Q: What is the target, and where does the binder sit?

A: It is ribosome-binding factor A from a Chloroflexota bacterium. The site is a long helix and the strands beside it, and the binder is a 70-residue miniprotein. All structures and binding outcomes here are computed, and none is measured.

Q: Here is the target: MAGYRAERMSHQVQQHVSIMFTRQVSDPRLAGANVTRVETSGDLRYVKIYIAPIKGDPEATDEMMQALDHATGFFRREIAGNLDLKFAPEIRFLLDRAIEKGEHFLEVLEQIHQEDASAAEPVKHPRKRKVTKE

And the starting binder: SLADLEITIRSHPGGGPPTLRPRGDAVEFSFAFPDDNGEEETPTVTIKVPRREHRRMMRLMQRAFERMQQ

Predicted complex (target, then binder):
């Protein structure tokens, strides 16, 4: 029961914050901010919101995380209001290091593939690449 | 170039040993690491490739993981 409520709140926070990034935030440093997951404590008082890094741009990522940290009070109030909560939870924005590590792995994989391809035939057709967040 | 491939990255909390395995029309690699907060995270990289390419892709992914650990 307690785990179910925290999980439900995490889903609601993720959905709502994602909409806020699209519709309510005018700070250009937050353009393209993307929530990858949310963790809510069992007592519903603490919420961690994980944000994907901006691919290939660590300086923009740092600026984004600083802007999110500065705006924590705004998001806290909006979350409490939109979820009709009696008490606003404490909110923290964290960089999603797992996505960052996965992207680094792909960079290394590309390096190795390119090193091997120095003796190989050219690739014929490009295909789209996408990163999926859950 | 790997840019032509359908690749997904996802994460979940928890740890465990690295796993590298074929999965349907893809190859999947999961590895755990501690984050800055001391909690373990498990990124999972999934690369869609034809089944005849699975062993080759797995060899590349294993080499990439080993290089990252150096």
């Amino acid at each position: 029961m307690a785990g179910y409520r925290a999980e439900r709140m995490s889903h609601q926070v993720q959905q709502h914050v994602s909409i806020m990034f699209t519709r309510q935030v005018s700070d250009p440093r937050l353009a393209g901010a993307n929530v990858t997951r949310v963790e809510t404590s069992g007592d519903l008082r603490y919420v961690k919101i994980y944000i994907a890094p901006i691919k290939g741009d660590p300086e923009a990522t740092d600026e984004m995380m600083q802007a999110l940290d500065h705006a924590t009070g705004f998001f806290r109030r909006e979350i409490a209001g939109n979820l009709d909560l009696k008490f606003a939870p404490e909110i923290r924005f964290l960089l999603d290091r797992a996505i960052e590590k996965g992207e680094h792995f792909l960079e290394v994989l590309e390096q190795i593939h390119q090193e091997d391809a120095s003796a190989a035939e050219p690739v014929k057709h490009p295909r789209k690449r996408k990163v999926t967040k859950e | 170039s790997l840019a032509d491939l359908e690749i997904t990255i996802r994460s979940h909390p928890g740890g465990g040993p690295p796993t590298l395995r074929p999965r349907g029309d893809a190859v999947e690699f999961s590895f755990a690491f501690p984050d800055d907060n001391g909690e373990e995270e498990t990124p999972t990289v999934t690369i869609k490739v034809p089944r005849r390419e699975h062993r080759r892709m797995m060899r590349l992914m294993q080499r990439a993981f080993e290089r990252m650990q150096q």

Each candidate changes the best binder so far, called the reference. Does D36E favor or disfavor predicted binding?

A: Neither, by prediction. The binder's loop residue Asp36 forms a salt bridge with target Arg97. Glu keeps the charge but finds no steady partner, so that bridge appears dispensable.

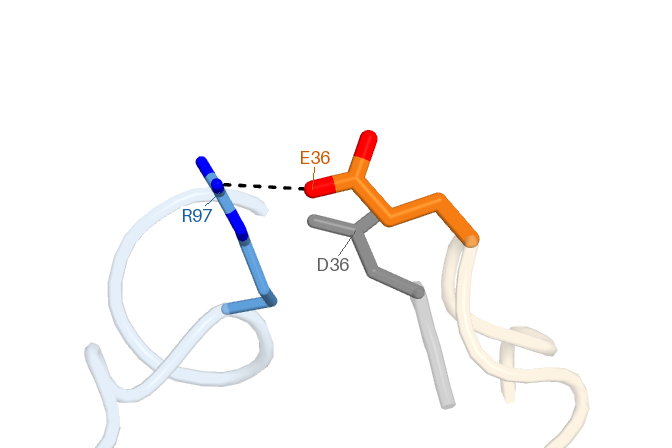
D36E beside target Arg97, with the old side chain gray, the new one orange and target residues blue. The close-ups each come from a single predicted structure, whose polar contacts are dashed; the text counts only contacts that most of the models share.

Q: Is L2K/F33D predicted to bind more weakly than the reference, or more strongly?

A: Probably neither. The binder's loop residue Leu2 lies against target Leu109, Glu110 and His113, and its strand residue Phe33 against target Arg97, Ala98 and Lys101. Neither charged replacement keeps a steady contact. Binder Leu5, however, gains backbone hydrogen bonds to Lys128 and Lys130 in the target's tail, which may compensate.

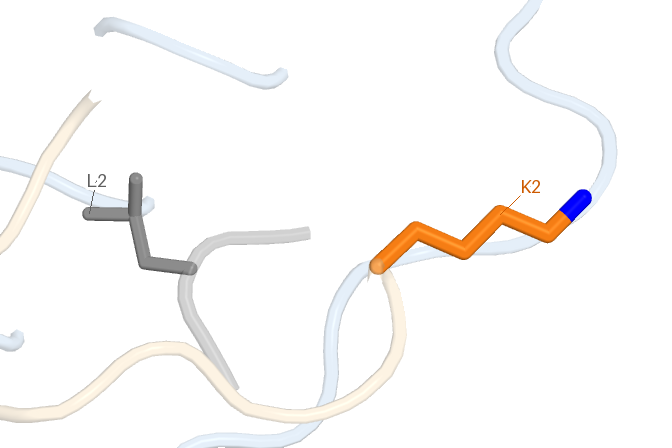
L2K, with the old binder laid onto the new pose and no target residue near enough to draw.

Q: Is binding expected to rise after R67I?

A: No, predicted binding stays flat. On the binder's helix, Ile preserves Arg67's packing against target Val108 and Ile112 but gives up the salt bridge to Glu115. Binder Arg56 also takes over from Arg63 as the partner of target Asp116, suggesting that these charge pairs are flexible.

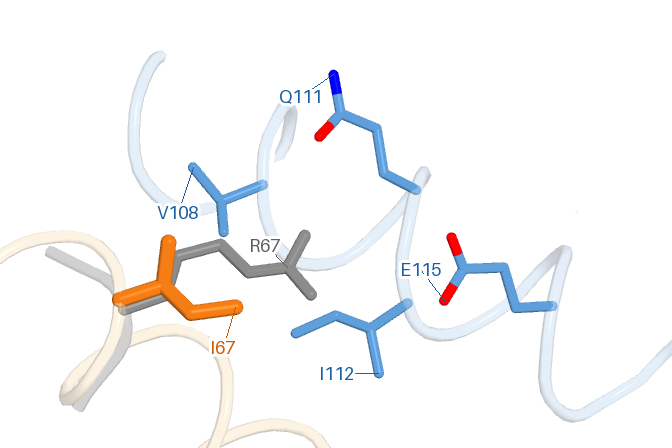
R67I with target Val108, Gln111, Ile112 and Glu115.

Q: Is N37W a gain, a loss or neutral?

A: Neutral, as modelled. Asn37, in a binder loop, only grazes target Leu94, and the much larger Trp settles against nothing on the target.

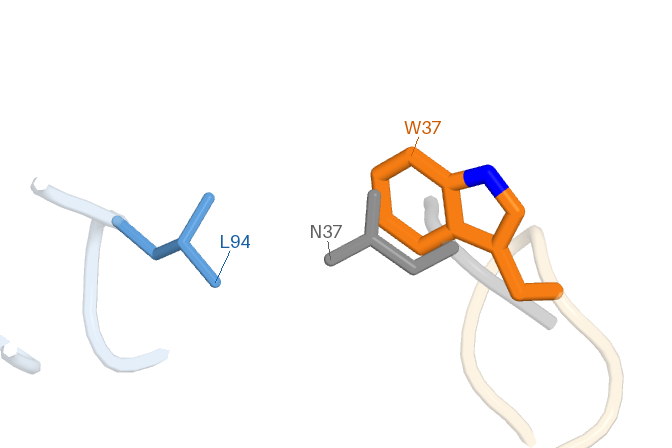
N37W with target Leu94.

Q: True or false: I7D and the reference are predicted to bind about equally.

A: False; the candidate is predicted to bind far worse. Ile7, on the binder's first strand, rests against target Leu106. With Asp there, no reliable bound arrangement emerges. The likely reason is that a charged group is costly to bury against a hydrophobic side chain, and Asp also suits strands poorly.

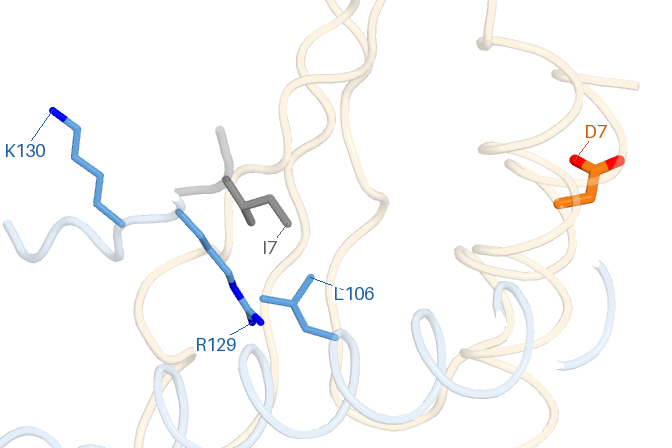
I7D laid onto the earlier design's pose, with target Leu106, Arg129 and Lys130.

Q: What is the net effect of D35Q?

A: None is expected. The binder's strand residue Asp35 leans on target Arg97, whereas Gln just brushes Tyr50, Leu95 and Arg97. The negative charge seems unnecessary here.

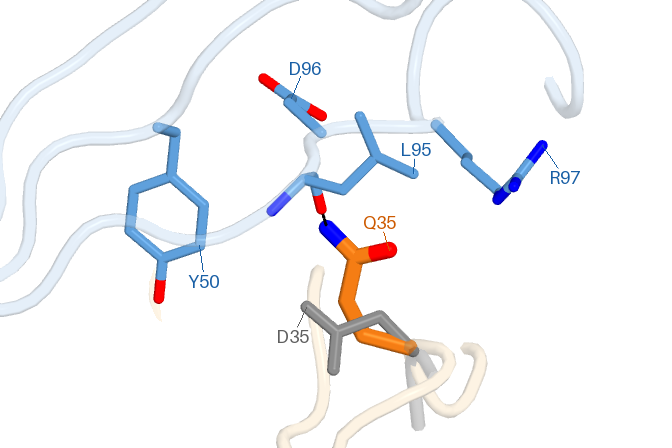
D35Q, with the old binder laid onto the new pose, beside target Tyr50, Leu95, Asp96 and Arg97.

Q: Does E41Q help or hinder modelled binding?

A: It helps in the prediction, and becomes the reference. The binder's strand residue Glu41 forms a salt bridge with target Arg37. Gln instead packs against target Tyr50, Asp96 and Arg97 and hydrogen-bonds to the backbone of Leu95, Arg97 and Ala98. A neutral amide can both donate and accept hydrogen bonds, and probably sits more easily near acidic Asp96. A close approach between the binder's Glu39 and the target's Glu39 also disappears.

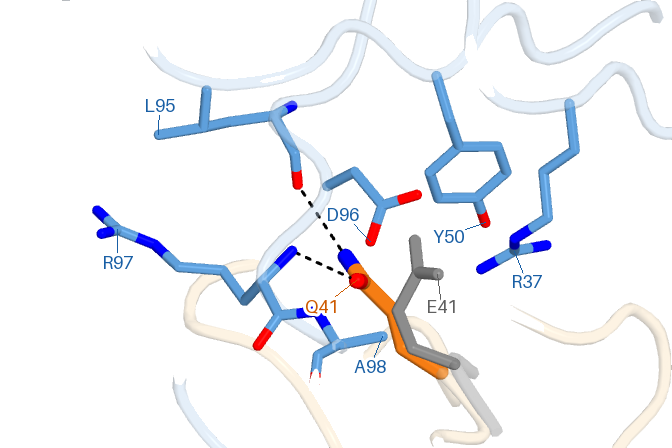
E41Q, with the old binder laid onto the new pose, beside target Arg37, Tyr50 and Leu95 through Ala98.

Q: Is P13A expected to bind more weakly or more strongly than this reference?

A: Most likely about equally. Pro13, on the binder's first strand, skims target Arg37 and Glu39. Ala settles against that Glu39, apparently too small an adjustment to matter.

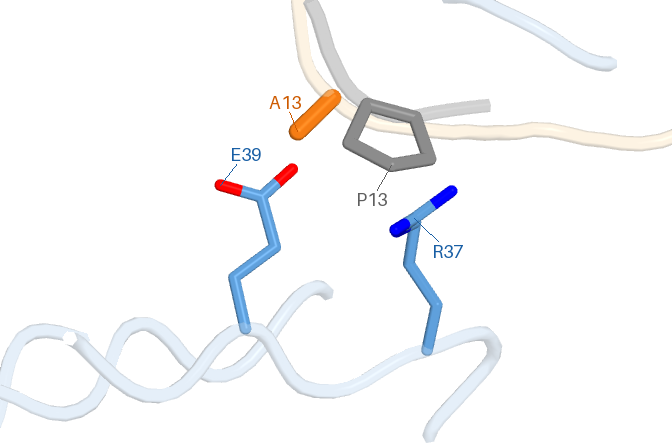
P13A, with the old binder laid onto the new pose, beside target Arg37 and Glu39.

Q: Does L60V/A64R raise computed binding?

A: No, predicted binding falls. Both positions are on the binder's helix. Val60 packs against target Leu109, Ile112, His113 and Asp116, which Leu only grazes. Arg64 keeps Ala's contacts with target Phe105, Val108 and Leu109, reaches Ile112, and hydrogen-bonds to the Phe105 backbone. But binder Met68 loses its hold on target His104 and Val108. A long, charged side chain may crowd this hydrophobic patch, though neither change is tested alone.

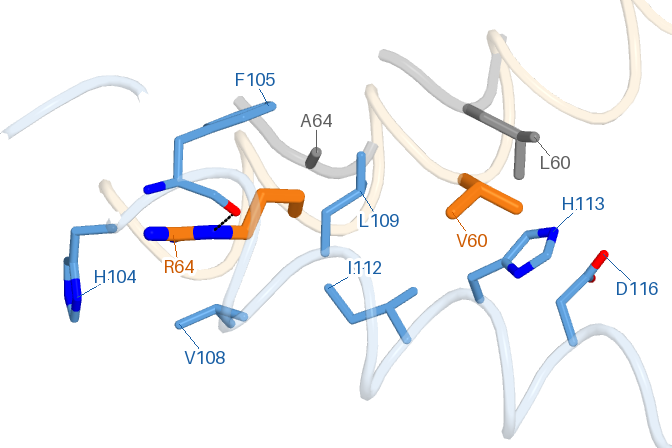
L60V/A64R with target His104, Phe105, Val108, Leu109, Ile112, His113 and Asp116.

Q: How would you label A3D: gain, loss or neutral?

A: Neutral in the model. The binder's loop residue Ala3 makes a backbone hydrogen bond with target Arg129. Asp loses it and finds no steady partner, although that tail is rich in positive charge.

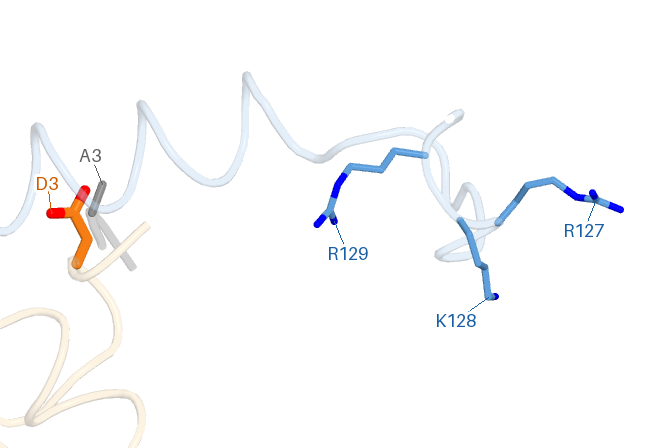
A3D with target Arg127, Lys128 and Arg129.

Q: Suppose I claim that I47V is predicted to bind about as well as the reference.

A: True, by prediction. The binder's strand residue Ile47 scarcely reaches target Leu106 and Leu109. The shorter Val drops those marginal contacts at no evident cost.

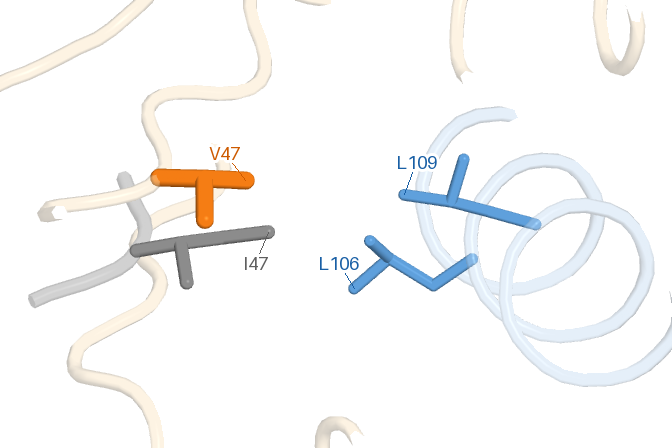
I47V with target Leu106 and Leu109.

Q: What does A3E do to modelled binding overall?

A: It has no predicted net effect. Like Asp, Glu at binder position 3 loses the backbone bond to target Arg129 and forms nothing lasting. Extra reach does not seem to help an acid engage the tail.

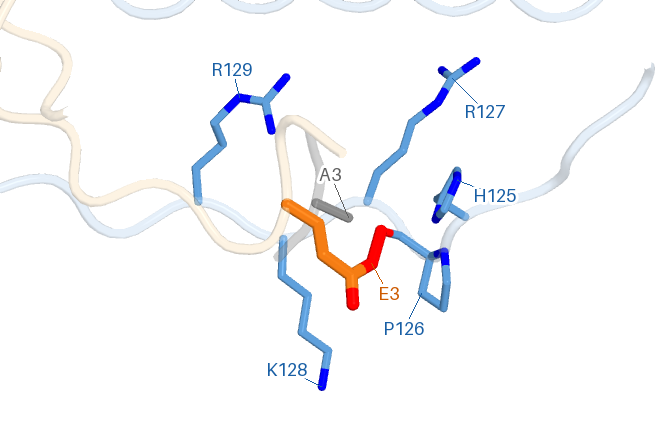
A3E with target His125 through Arg129.

Q: Is R63K favorable or unfavorable?

A: Neither, as computed. Lys on the binder's helix retains Arg63's packing against target Ile112 but loses the salt bridge to Asp116. Binder Arg56 picks up that bridge, and Leu60 moves against target Ile112 and His113, plausibly making up the difference.

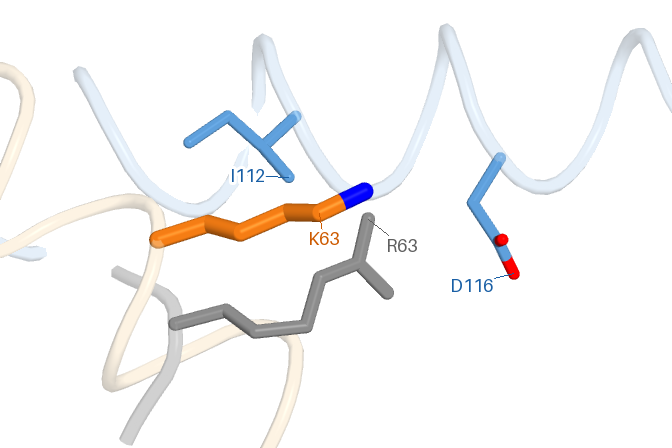
R63K with target Ile112 and Asp116.

Q: Is S11A/A64G predicted to be weaker or stronger?

A: Probably roughly equal. The binder's strand residue Ser11 hydrogen-bonds to target Arg37 and Asp96, while Ala simply rests against Arg37. On the binder's helix, Gly64 loosens Ala's packing with target Phe105, Val108 and Leu109. New contacts, from binder Pro13 to target Glu39 and binder Leu60 to target Ile112, may offset these losses.

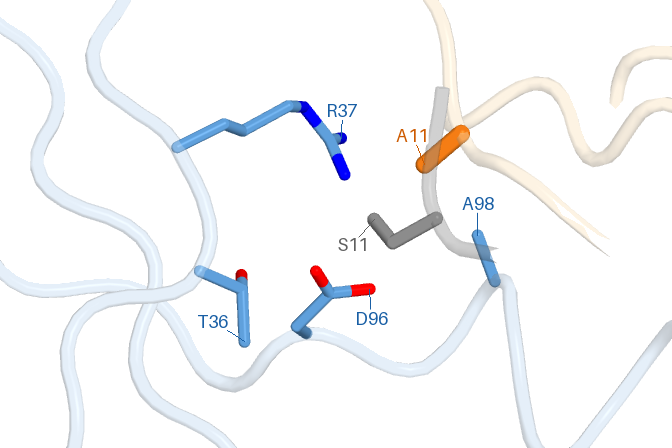
S11A with target Thr36, Arg37, Asp96 and Ala98.

Q: Is binding expected to go up with F33V?

A: Yes, predicted binding rises, and this becomes the reference, with Gln41 retained. Val keeps Phe33's contacts with target Ala98 and Lys101 but leaves Arg97. Binder Ser11 now meets target Ile99, and binder Asp35 hydrogen-bonds to target Tyr50, while Gln41 gives up its bonds to the target's Leu95 and Arg97 backbone. A compact, strand-friendly side chain may let the sheet settle better. Smaller size alone may not suffice, since Asp here brings no predicted gain alongside L2K.

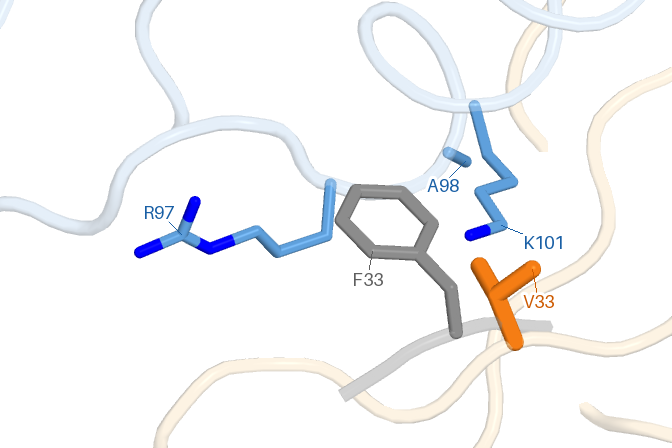
F33V with target Arg97, Ala98 and Lys101.

Q: Gain, loss or neutral for E53A?

A: A predicted loss. Neither Glu nor Ala at this position on the binder's helix touches the target steadily, so the contacts do not explain it.

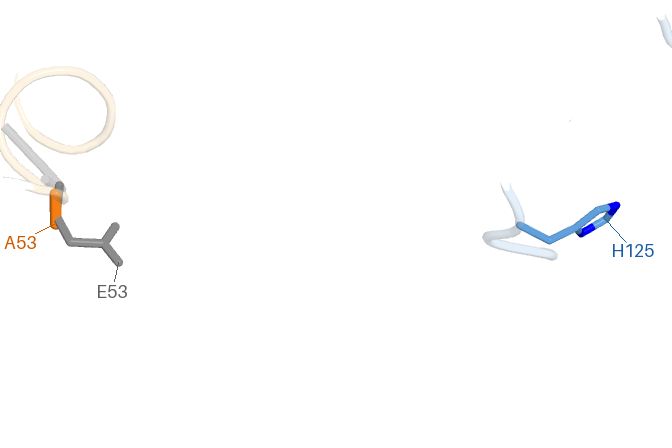
E53A with target His125.

Q: True or false: P13A/V45I is expected to bind about as well as the reference.

A: False; it is predicted to bind better, and both changes enter the reference. On a binder strand, Val45 touches target Phe105 and Leu106, whereas Ile touches Gly102 and Phe105. Its extra carbon may fill the space over the glycine, which has no side chain. Binder Pro13 rests on target Arg37, which Ala only brushes, and binder Val33 shifts from target Ala98 to Arg97. P13A alone is neutral on an earlier reference, which points toward Ile45, but V45I is never tested by itself.

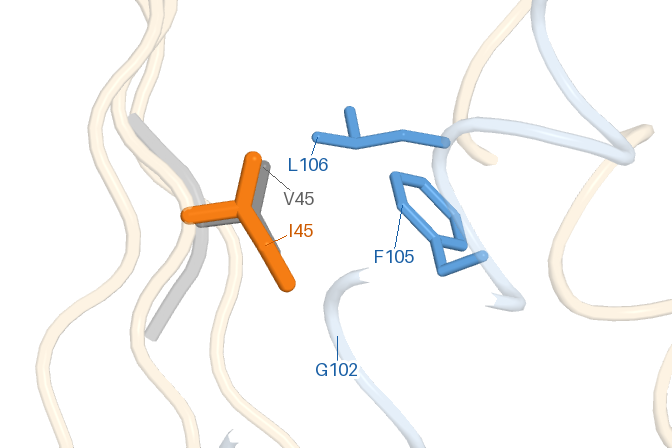
V45I with target Gly102, Phe105 and Leu106.

Q: What is the net result of T19V?

A: No predicted change. On the binder's second strand, neither Thr19 nor the similarly shaped Val makes steady contact with the target.

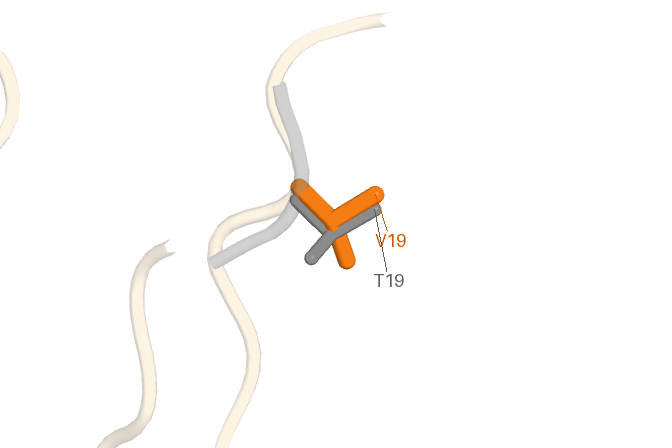
T19V, with no target residue near enough to draw.

Q: Does I9V/Q41W favor or disfavor computed binding?

A: It strongly disfavors predicted binding. The binder's strand residue Ile9 packs against target Ile99, Gly102, Glu103 and Leu106, and the shorter Val keeps only a faint touch there. Trp41 leaves Gln's contact with target Ala98 for Arg37, Glu39 and Tyr50. Binder Ile45 also slips from target Gly102 to Leu106. Thinner packing at position 9, a bulky ring among charged residues, or both could be responsible.

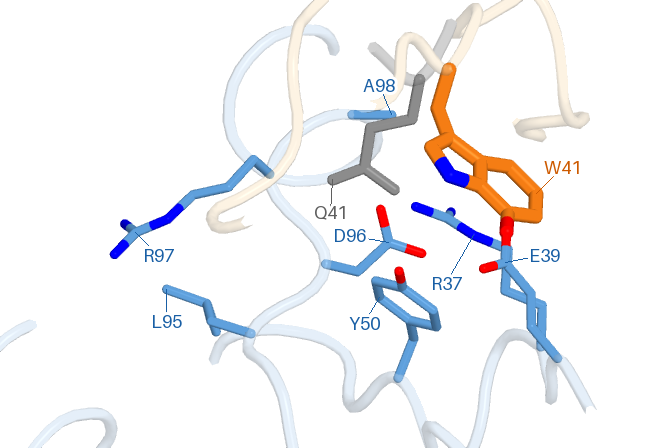
Q41W with target Arg37, Glu39, Tyr50 and Leu95 through Ala98.

Q: Which design is best overall?

A: The one carrying P13A/F33V/E41Q/V45I. It is predicted to bind far better than the start, with a confidently modelled interface.

Its sequence is: SLADLEITIRSHAGGGPPTLRPRGDAVEFSFAVPDDNGEEQTPTITIKVPRREHRRMMRLMQRAFERMQQ

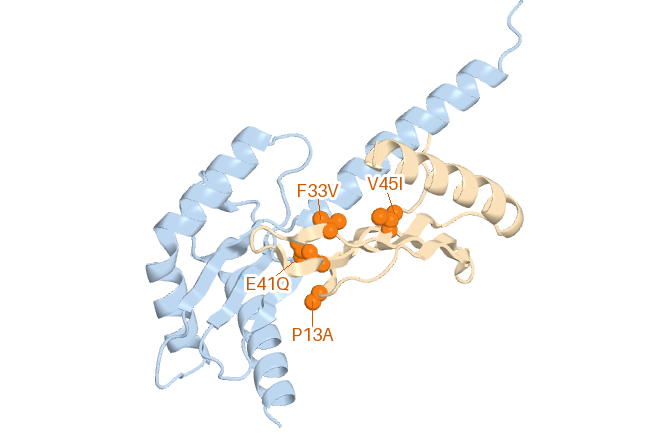
The whole final complex, with the target pale blue, the binder pale orange and side chains that differ from the start as orange spheres.

Q: What does this target want from a binder?

A: The predictions favor hydrophobic cover along the target's helix. Binder Ile7 and Ile9 meet target Leu106, while binder Phe29, Phe31, Ile45, Met61, Ala64 and Met68 surround target Phe105. Near the start of that helix, they favor compact Val at binder position 33 and neutral Gln at 41. Ile at 45 is favored in combination with Ala13.

The salt bridges from binder positions 36, 63 and 67 each appear replaceable, and acids at position 3 offer no predicted gain. The clearest thing to avoid is Asp at position 7. The predictions also argue against shortening Ile9 together with Trp at 41, and against Arg at 64 together with Val at 60. They favor keeping Glu53, although it has no steady contact with the target.